# Fitting a minibinder to a TfoX N-terminal domain

How does a small protein grip a surface that is both oily and charged? This site on a TfoX N-terminal domain-containing protein from Bacteroidota mixes methionines and aromatic rings with lysines, arginines and acidic residues. A partner has to cover the greasy parts without stranding charges away from water.

The target sequence: MSYNEKLANRVREIIALTHDRVEEKKMFGGLCFMVNDKMCVGIEIERMMVRLDPAVYDAALEKDGCTPMDFTGKVMKGYVFVDAAVLNTNKKLDYWVQLALDFNKRAKPSKKKK

The starting 65-residue minibinder: LKLAIRNMRELKKLDVIKASSKTQFAYSVFELMLPESENYDPKELEGFGQAVLDTVREEVRRANQ

Here is the predicted structure of the unmutated complex.
């Protein structure tokens, strides 16, 4: 397994300031922070995946180092990648992590059951 | 949705560890989306899953050569 452990430690500390019950899933190619049983932030070697409110998605894509989370041209709206290189200060990292936590808190948890 | 589940079943038959780190991450993300599949546009989820499946197939095939 490989992911940016220094970045993951920084993200873990930020989330812990406001949330006590966070699950971390080690995955192929990365680490995922699960908050409220939903994906919140993912960590790769050179970038961070951030799950955003669709309402702020377009504005977020205008930020330096932010690109759509796509795979061979297939995009999942609300997911972005942020280059680790632009997360070199705690202020910049906190900005993205707080956006992810805000969506996680405000989004209706899944569940439209049947 | 049934197509997305079928894509994951096909992916489970493949040696995803032979794929690139980026593709491995996309595989894991797709796997985590499936329990919440009702919250996604079915066409987006199916398209993403198909892209992951196609790419894992190609990368594993190249790794085996």
């Amino acid at each position: 397994m490989s992911y940016n452990e220094k970045l993951a430690n920084r993200v873990r500390e930020i989330i812990a300031l406001t949330h006590d019950r966070v699950e971390e899933k080690k995955m192929f190619g990365g680490l995922c922070f699960m908050v409220n049983d939903k994906m919140c932030v993912g960590i790769e070697i050179e970038r961070m995946m951030v799950r955003l409110d669709p309402a702020v998605y377009d504005a977020a894509l205008e930020k330096d180092g932010c690109t759509p989370m796509d795979f061979t041209g297939k995009v999942m709206k609300g997911y972005v990648f942020v280059d680790a290189a632009v997360l070199n200060t705690n202020k910049k990292l906190d900005y993205w992590v707080q956006l992810a936590l805000d969506f996680n808190k405000r989004a209706k948890p899944s569940k439209k059951k049947k | 949705l049934k197509l997305a589940i079928r894509n994951m079943r096909e992916l489970k038959k493949l040696d995803v560890i032979k794929a690139s780190s980026k593709t491995q991450f996309a595989y894991s993300v797709f796997e985590l989306m499936l329990p919440e599949s009702e919250n996604y546009d079915p066409k987006e989820l199916e398209g993403f899953g198909q892209a992951v499946l196609d790419t894992v197939r190609e990368e594993v095939r190249r790794a085996n050569q």

Every structure and binding outcome here is computed, and none is measured. Each mutant is built from the current lead, initially the starting design, and compared with it. Substitutions are always in the binder, and target residues are labelled as such.

## E36Y and A51M

Q: Loop residue E36 forms a salt bridge with target R51, and A51 in helix 3 touches target K74. What is the net effect of E36Y with A51M?

A: Essentially none is predicted, so the current lead stays. The binder shifts, with Y36 meeting target M34 and D37, and M51 meeting target M69, F71 and M76. New packing may offset the lost salt bridge.

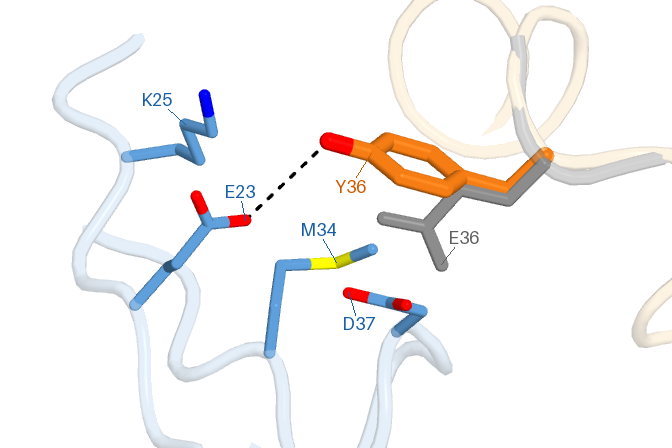
E36Y with the old binder laid onto the new pose: old side chain gray, new orange, and target E23, K25, M34 and D37 blue. Throughout, dashed lines are the polar contacts of just the one model drawn; a bond that most other predictions lack is treated as absent in the text.

## E38K and E44D

Q: Loop residue E38 has no steady partner, while the binder's E44 in helix 3 touches target M76. Do E38K and E44D sacrifice binding strength?

A: No, predicted strength is preserved, though neither is adopted. D44 keeps its contact, and the new lysine sits near target K111, an apparently tolerable pairing of like charges.

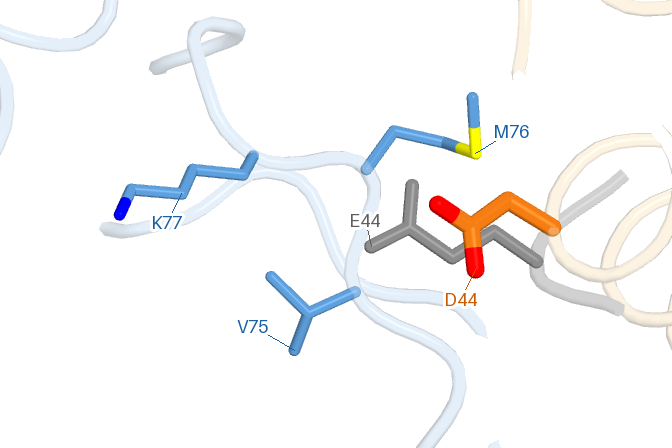
E44D beside target V75, M76 and K77.

## K22R and V29A

Q: In helix 2, K22 lies near target R47 and V29 touches target M49. Do K22R and V29A render the binder less effective?

A: No, it is modelled as about equally effective, and the current lead stands. R22 rests against target R47 despite their like charges, while A29 only grazes target M27, M39 and M69.

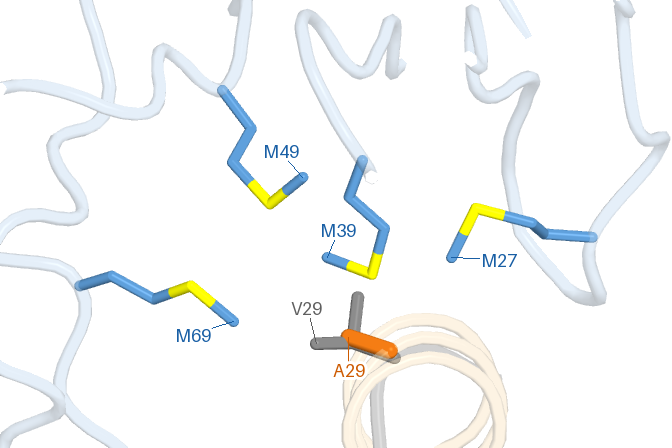
V29A among target M27, M39, M49 and M69.

## E36D and E38D

Q: E36 pairs with target R51, and E38 still lacks a partner. Should shortening both, with E36D and E38D, keep, gain or lose binding?

A: A gain is expected, and this mutant becomes the current lead. D36 retains its salt bridge, while D38 forms one with target K111. That new pairing is the likeliest explanation, although neither substitution is tested alone.

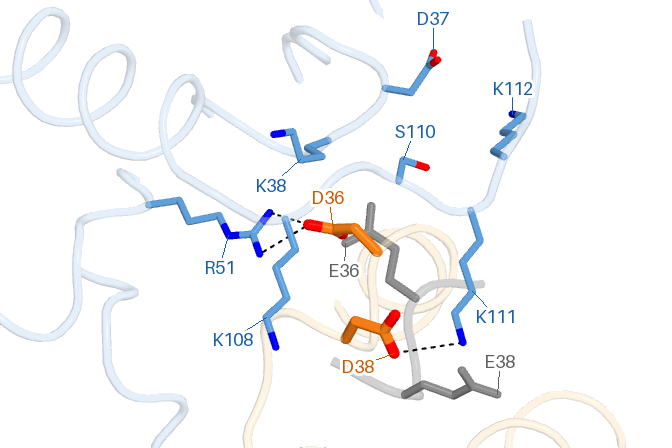
E36D and E38D with target D37, K38, R51, K108, S110, K111 and K112.

## F25P and T55R

Q: F25 in helix 2 nestles among target M27, E44, M49 and F81, and T55 in helix 3 touches target F71. Suppose F25P and T55R were present: would this be a poorer binder?

A: Yes, far poorer by prediction, with no reliable placement on the target. Proline removes the aromatic ring and may distort the helix, though R55 could contribute.

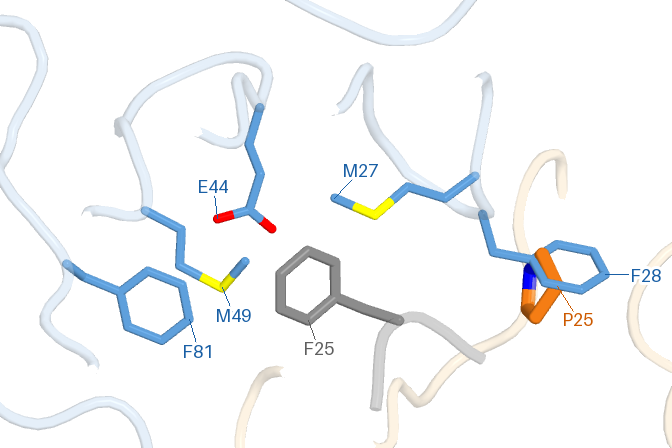
F25P laid onto the earlier design's pose, with target M27, F28, E44, M49 and F81.

## V16F, S28T and E44Y

Q: Loop residue V16 grazes target F28, S28 in helix 2 hydrogen-bonds to that residue's backbone, and the binder's E44 touches target M76. What is the net effect of V16F, S28T and E44Y?

A: A predicted loss in binding. F16 and Y44 reach no new partners, and T28 loses the hydrogen bond, perhaps because its extra methyl group misaligns the hydroxyl.

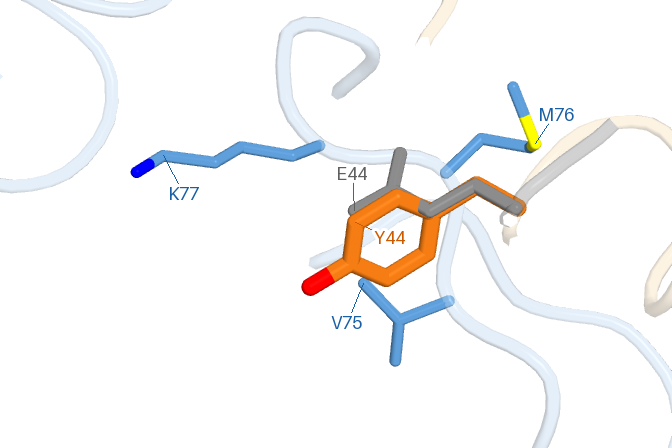
E44Y beside target V75, M76 and K77.

## T23S, P35E and D38E

Q: T23 in helix 2 touches target F71. In the loop, P35's backbone bonds to target S110 and K111, and D38 pairs with that lysine. Do T23S, P35E and D38E sacrifice strength?

A: No, computed strength holds, leaving the current lead in place. S23 only brushes the ring and E35 has no steady contact, but E38 keeps the salt bridge, which may suffice to hold the loop.

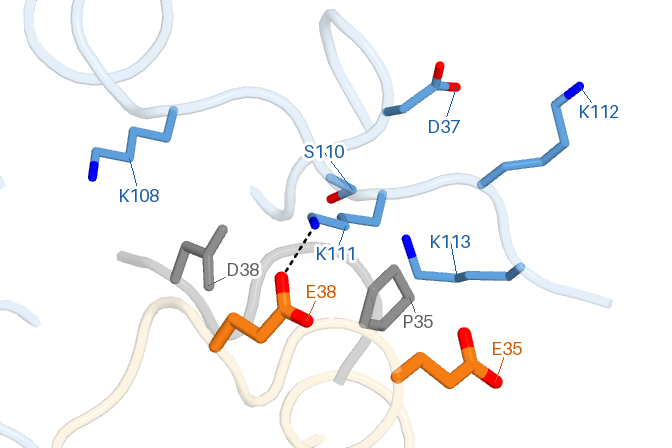
P35E and D38E with target D37, K108 and S110 through K113.

## F25N, S28A and L45P

Q: F25 lies against target M27, E44, M49 and F81, S28 bonds to target F28, and L45 in helix 3 skims target M76. Do F25N, S28A and L45P make the binder less effective?

A: Yes, it is predicted to be far less effective, and no dependable bound arrangement emerges. The lost ring, the lost hydroxyl and a proline within a helix are all plausible causes.

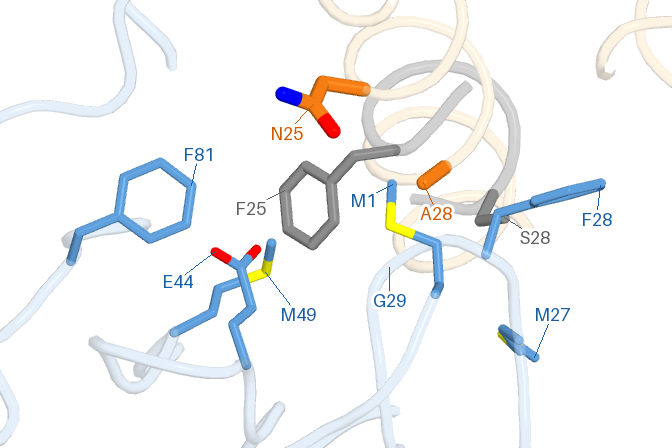
F25N and S28A with target residues including M27, F28, E44, M49 and F81.

## I17R, K22R and D36E

Q: Loop residue I17 grazes target F28, K22 touches target F71, and D36 pairs with target R51. Should I17R, K22R and D36E keep, gain or lose binding?

A: They are expected to gain, and all three enter the current lead. R17 lies against target F28, R22 moves to target R47, and E36 adds a hydrogen bond to the backbone of target M39 while keeping its salt bridge. Longer reach may help, but the credit cannot be divided.

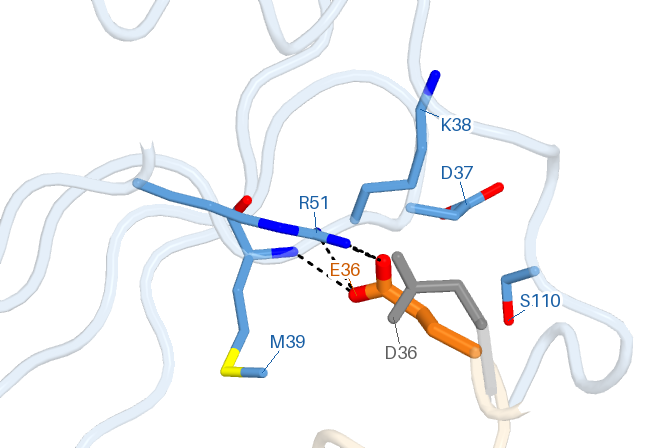
D36E with target D37, K38, M39, R51 and S110.

## F25L and P35E

Q: F25 now fills a pocket lined by target M27, G29, G30, G42, E44, M49 and F81, and P35 shares a backbone hydrogen bond with target K111. Would F25L and P35E make a poorer binder?

A: Yes, a far poorer one is predicted. L25 reaches only target M27 and F81, and E35 trades the backbone bond for a salt bridge with target K25. P35E is tolerated in an earlier mutant, so suspicion falls on leucine underfilling the pocket.

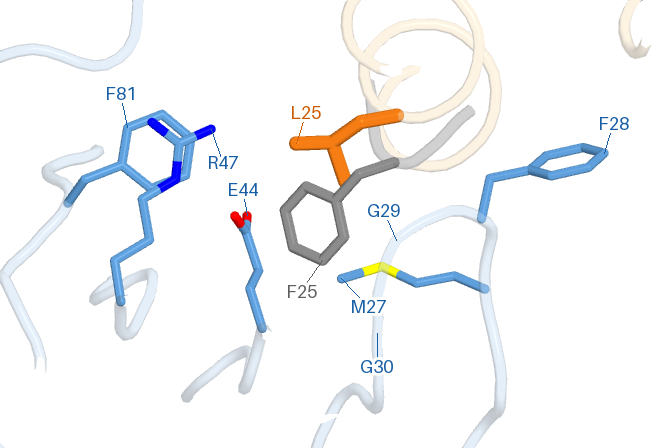
F25L with target M27 through G30, E44, R47 and F81.

## T23I and F25S

Q: T23 rests on target F71, and F25 occupies its pocket. What is the net effect of T23I with F25S?

A: A net loss in modelled binding. I23 merely brushes target T72, and S25 hardly reaches target F28 and G29. Serine is probably too small to replace the ring.

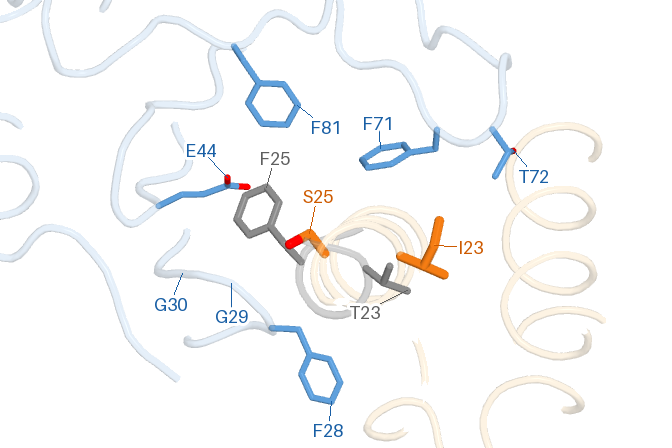
F25S and T23I with target F28, G29, G30, E44, F71, T72 and F81.

## F25S and V52Y

Q: F25 sits in the pocket, while V52 in helix 3 contacts target F71. Do F25S and V52Y sacrifice strength?

A: Yes, predicted strength falls. Y52 keeps the same partner, and S25 hydrogen-bonds to target E44 and R47. These polar bonds seem a poor exchange for a buried aromatic surface.

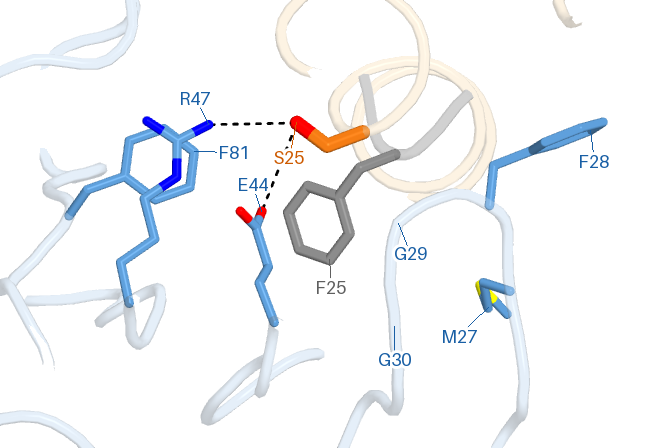
F25S with target M27 through G30, E44, R47 and F81.

## Y40V and F48Y

Q: Loop residue Y40 hydrogen-bonds to target R51 and Y79, and F48 in helix 3 covers target M69, F71 and M76. Do Y40V and F48Y render the binder less effective?

A: No, it is predicted to be more effective and becomes the current lead. V40 gives up those bonds but still touches target M76, Y48 keeps the same neighbors, and the binder's E44 gains a hydrogen bond to the backbone of target K77. These contacts do not clearly explain the improvement.

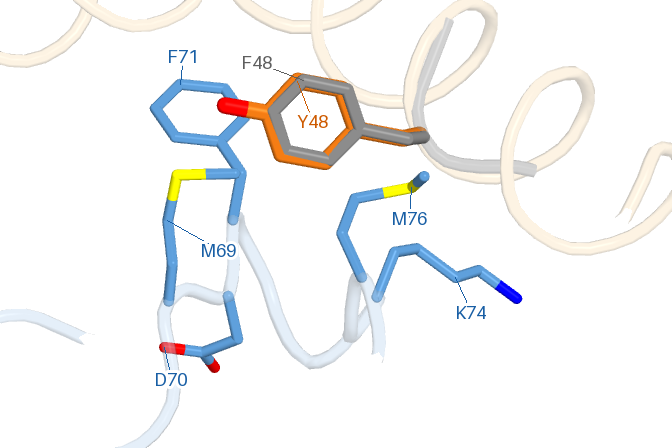
F48Y with target M69, D70, F71, K74 and M76.

## R17T, D38E and Y48F

Q: R17 touches target F28, D38 pairs with target K111, and Y48 covers target M69, F71 and M76. Should R17T, D38E and Y48F keep, gain or lose binding?

A: A large loss is expected. T17 and F48 keep their partners, while E38 touches the lysine without a salt bridge. That may matter, but glutamate manages the bridge in an earlier mutant, and the size of the drop remains unexplained.

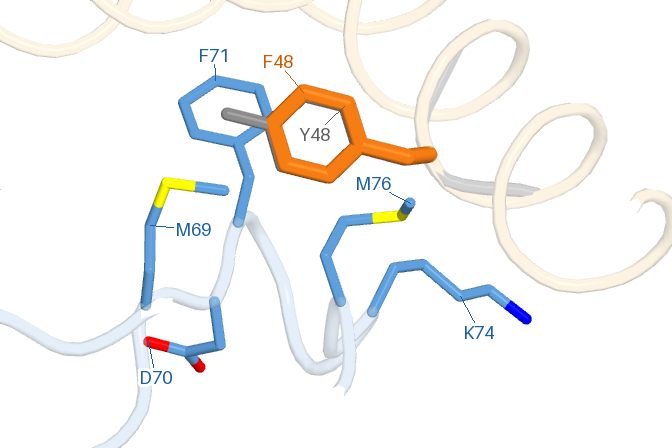
Y48F with target M69, D70, F71, K74 and M76.

## T23I and D38A

Q: T23 contacts target F71, and D38 pairs with target K111. Suppose T23I and D38A were present: would binding be poorer?

A: Yes, far poorer in the prediction. I23 maintains its contact, but A38 only skims target K108. Losing the salt bridge is the likely cost, although T23I is never tested alone.

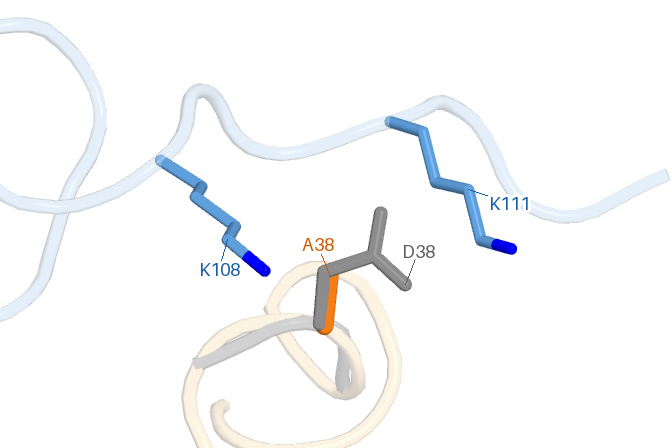
D38A with target K108 and K111.

## R17L, M33I and E44D

Q: R17 touches target F28, M33 in helix 2 reaches target M39, M76 and Y79, and the binder's E44 bonds to target K77. What is the net effect of R17L, M33I and E44D?

A: A computed loss, even though L17 keeps its contact and D44 adds a salt bridge with target K77. I33 no longer reaches target M39, suggesting that a branched side chain fits less well than flexible methionine.

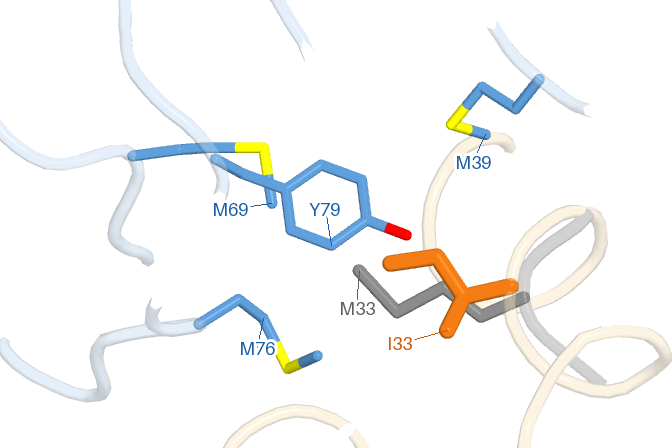
M33I among target M39, M69, M76 and Y79.

## F25T and N39F

Q: F25 fills the pocket, and loop residue N39 hydrogen-bonds to the backbone of target K108. Do F25T and N39F sacrifice strength?

A: Yes, predicted strength drops sharply. T25 bonds to the backbone of target F28 but gives up the pocket contacts, while F39 touches target K108 without the hydrogen bond. Both losses may count.

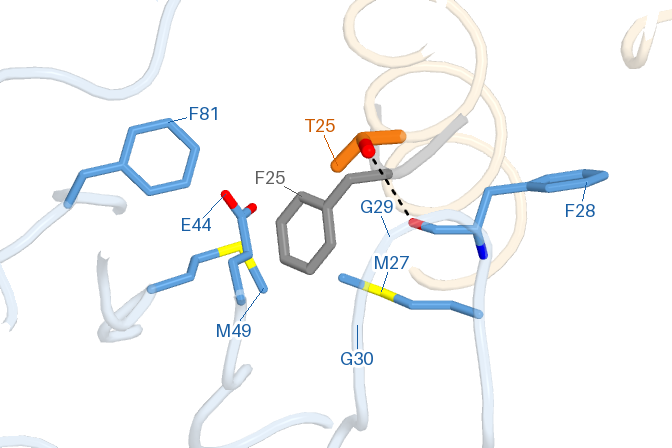
F25T with target M27 through G30, E44, M49 and F81.

## S28W and D38Q

Q: S28 bonds to the backbone of target F28, and D38 pairs with target K111. Do S28W and D38Q leave the binder less effective?

A: Yes, far less effective as modelled. W28 touches target M27 and Q38 touches target K108 and K111, but the hydrogen bond and salt bridge are gone. F25 also loses target M27, possibly through crowding by tryptophan.

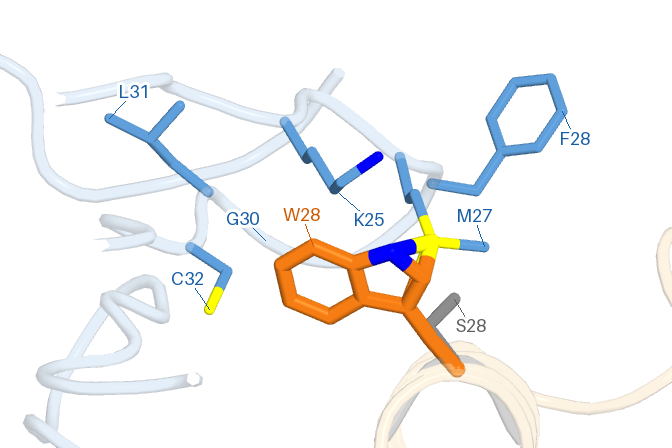
S28W with target K25, M27, F28, G30, L31 and C32.

## F25M and E44F

Q: F25 spans the pocket, and the binder's E44 contacts target M76 and K77. Should F25M and E44F keep, gain or lose binding?

A: They are expected to lose a great deal. M25 retains only target E44 and F81, while F44 lies along target K74, V75 and M76 without the former backbone bond. Greasiness alone seems unable to replace the ring's shape.

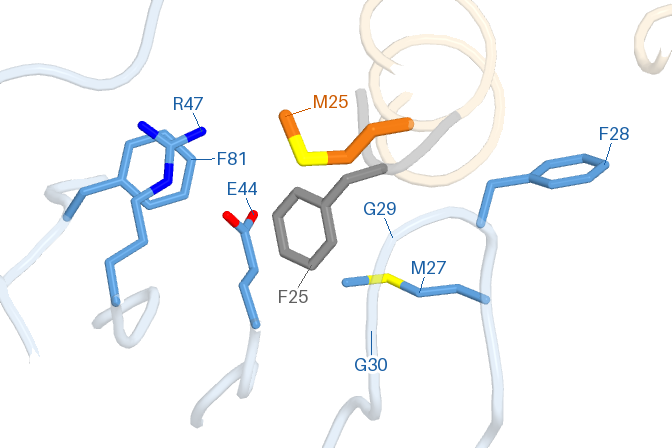
F25M with target M27 through G30, E44, R47 and F81.

## What this target wants

The best design overall is the Y40V and F48Y mutant, which also inherits I17R, K22R and E38D, with position 36 back at glutamate. It is predicted to bind far better than the start, with a confidently modelled interface.

Its sequence: LKLAIRNMRELKKLDVRKASSRTQFAYSVFELMLPESDNVDPKELEGYGQAVLDTVREEVRRANQ

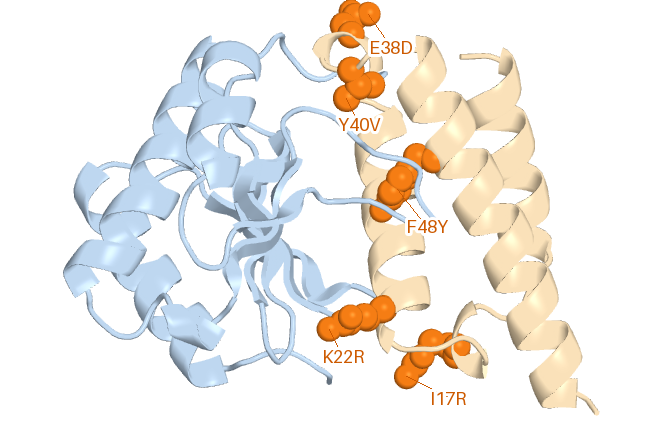
The final complex, with the target pale blue, the binder pale orange and side chains that differ from the start as orange spheres.

The predictions most consistently favor phenylalanine at binder position 25, where a flat ring fits among the target's glycines, methionines and F81. Every mutant replacing it fares worse, although each carries other substitutions too. Around it, the favored design uses hydrophobic V29, L32 and M33 to cover the methionine-rich face, and an aromatic ring at 48 against target M69, F71 and M76. Tyrosine there is favored in combination with valine at 40.

Among polar contacts, the predictions favor a small serine at 28 for the backbone of target F28, an acid at 36 for target R51, and aspartate at 38 for target K111. Positions 29 and 36 show some latitude. The changes to avoid, on this evidence, are removing the ring at 25, adding bulk at 28, neutralizing 38 once its salt bridge has formed, and probably branching at 33 or putting proline in the helices.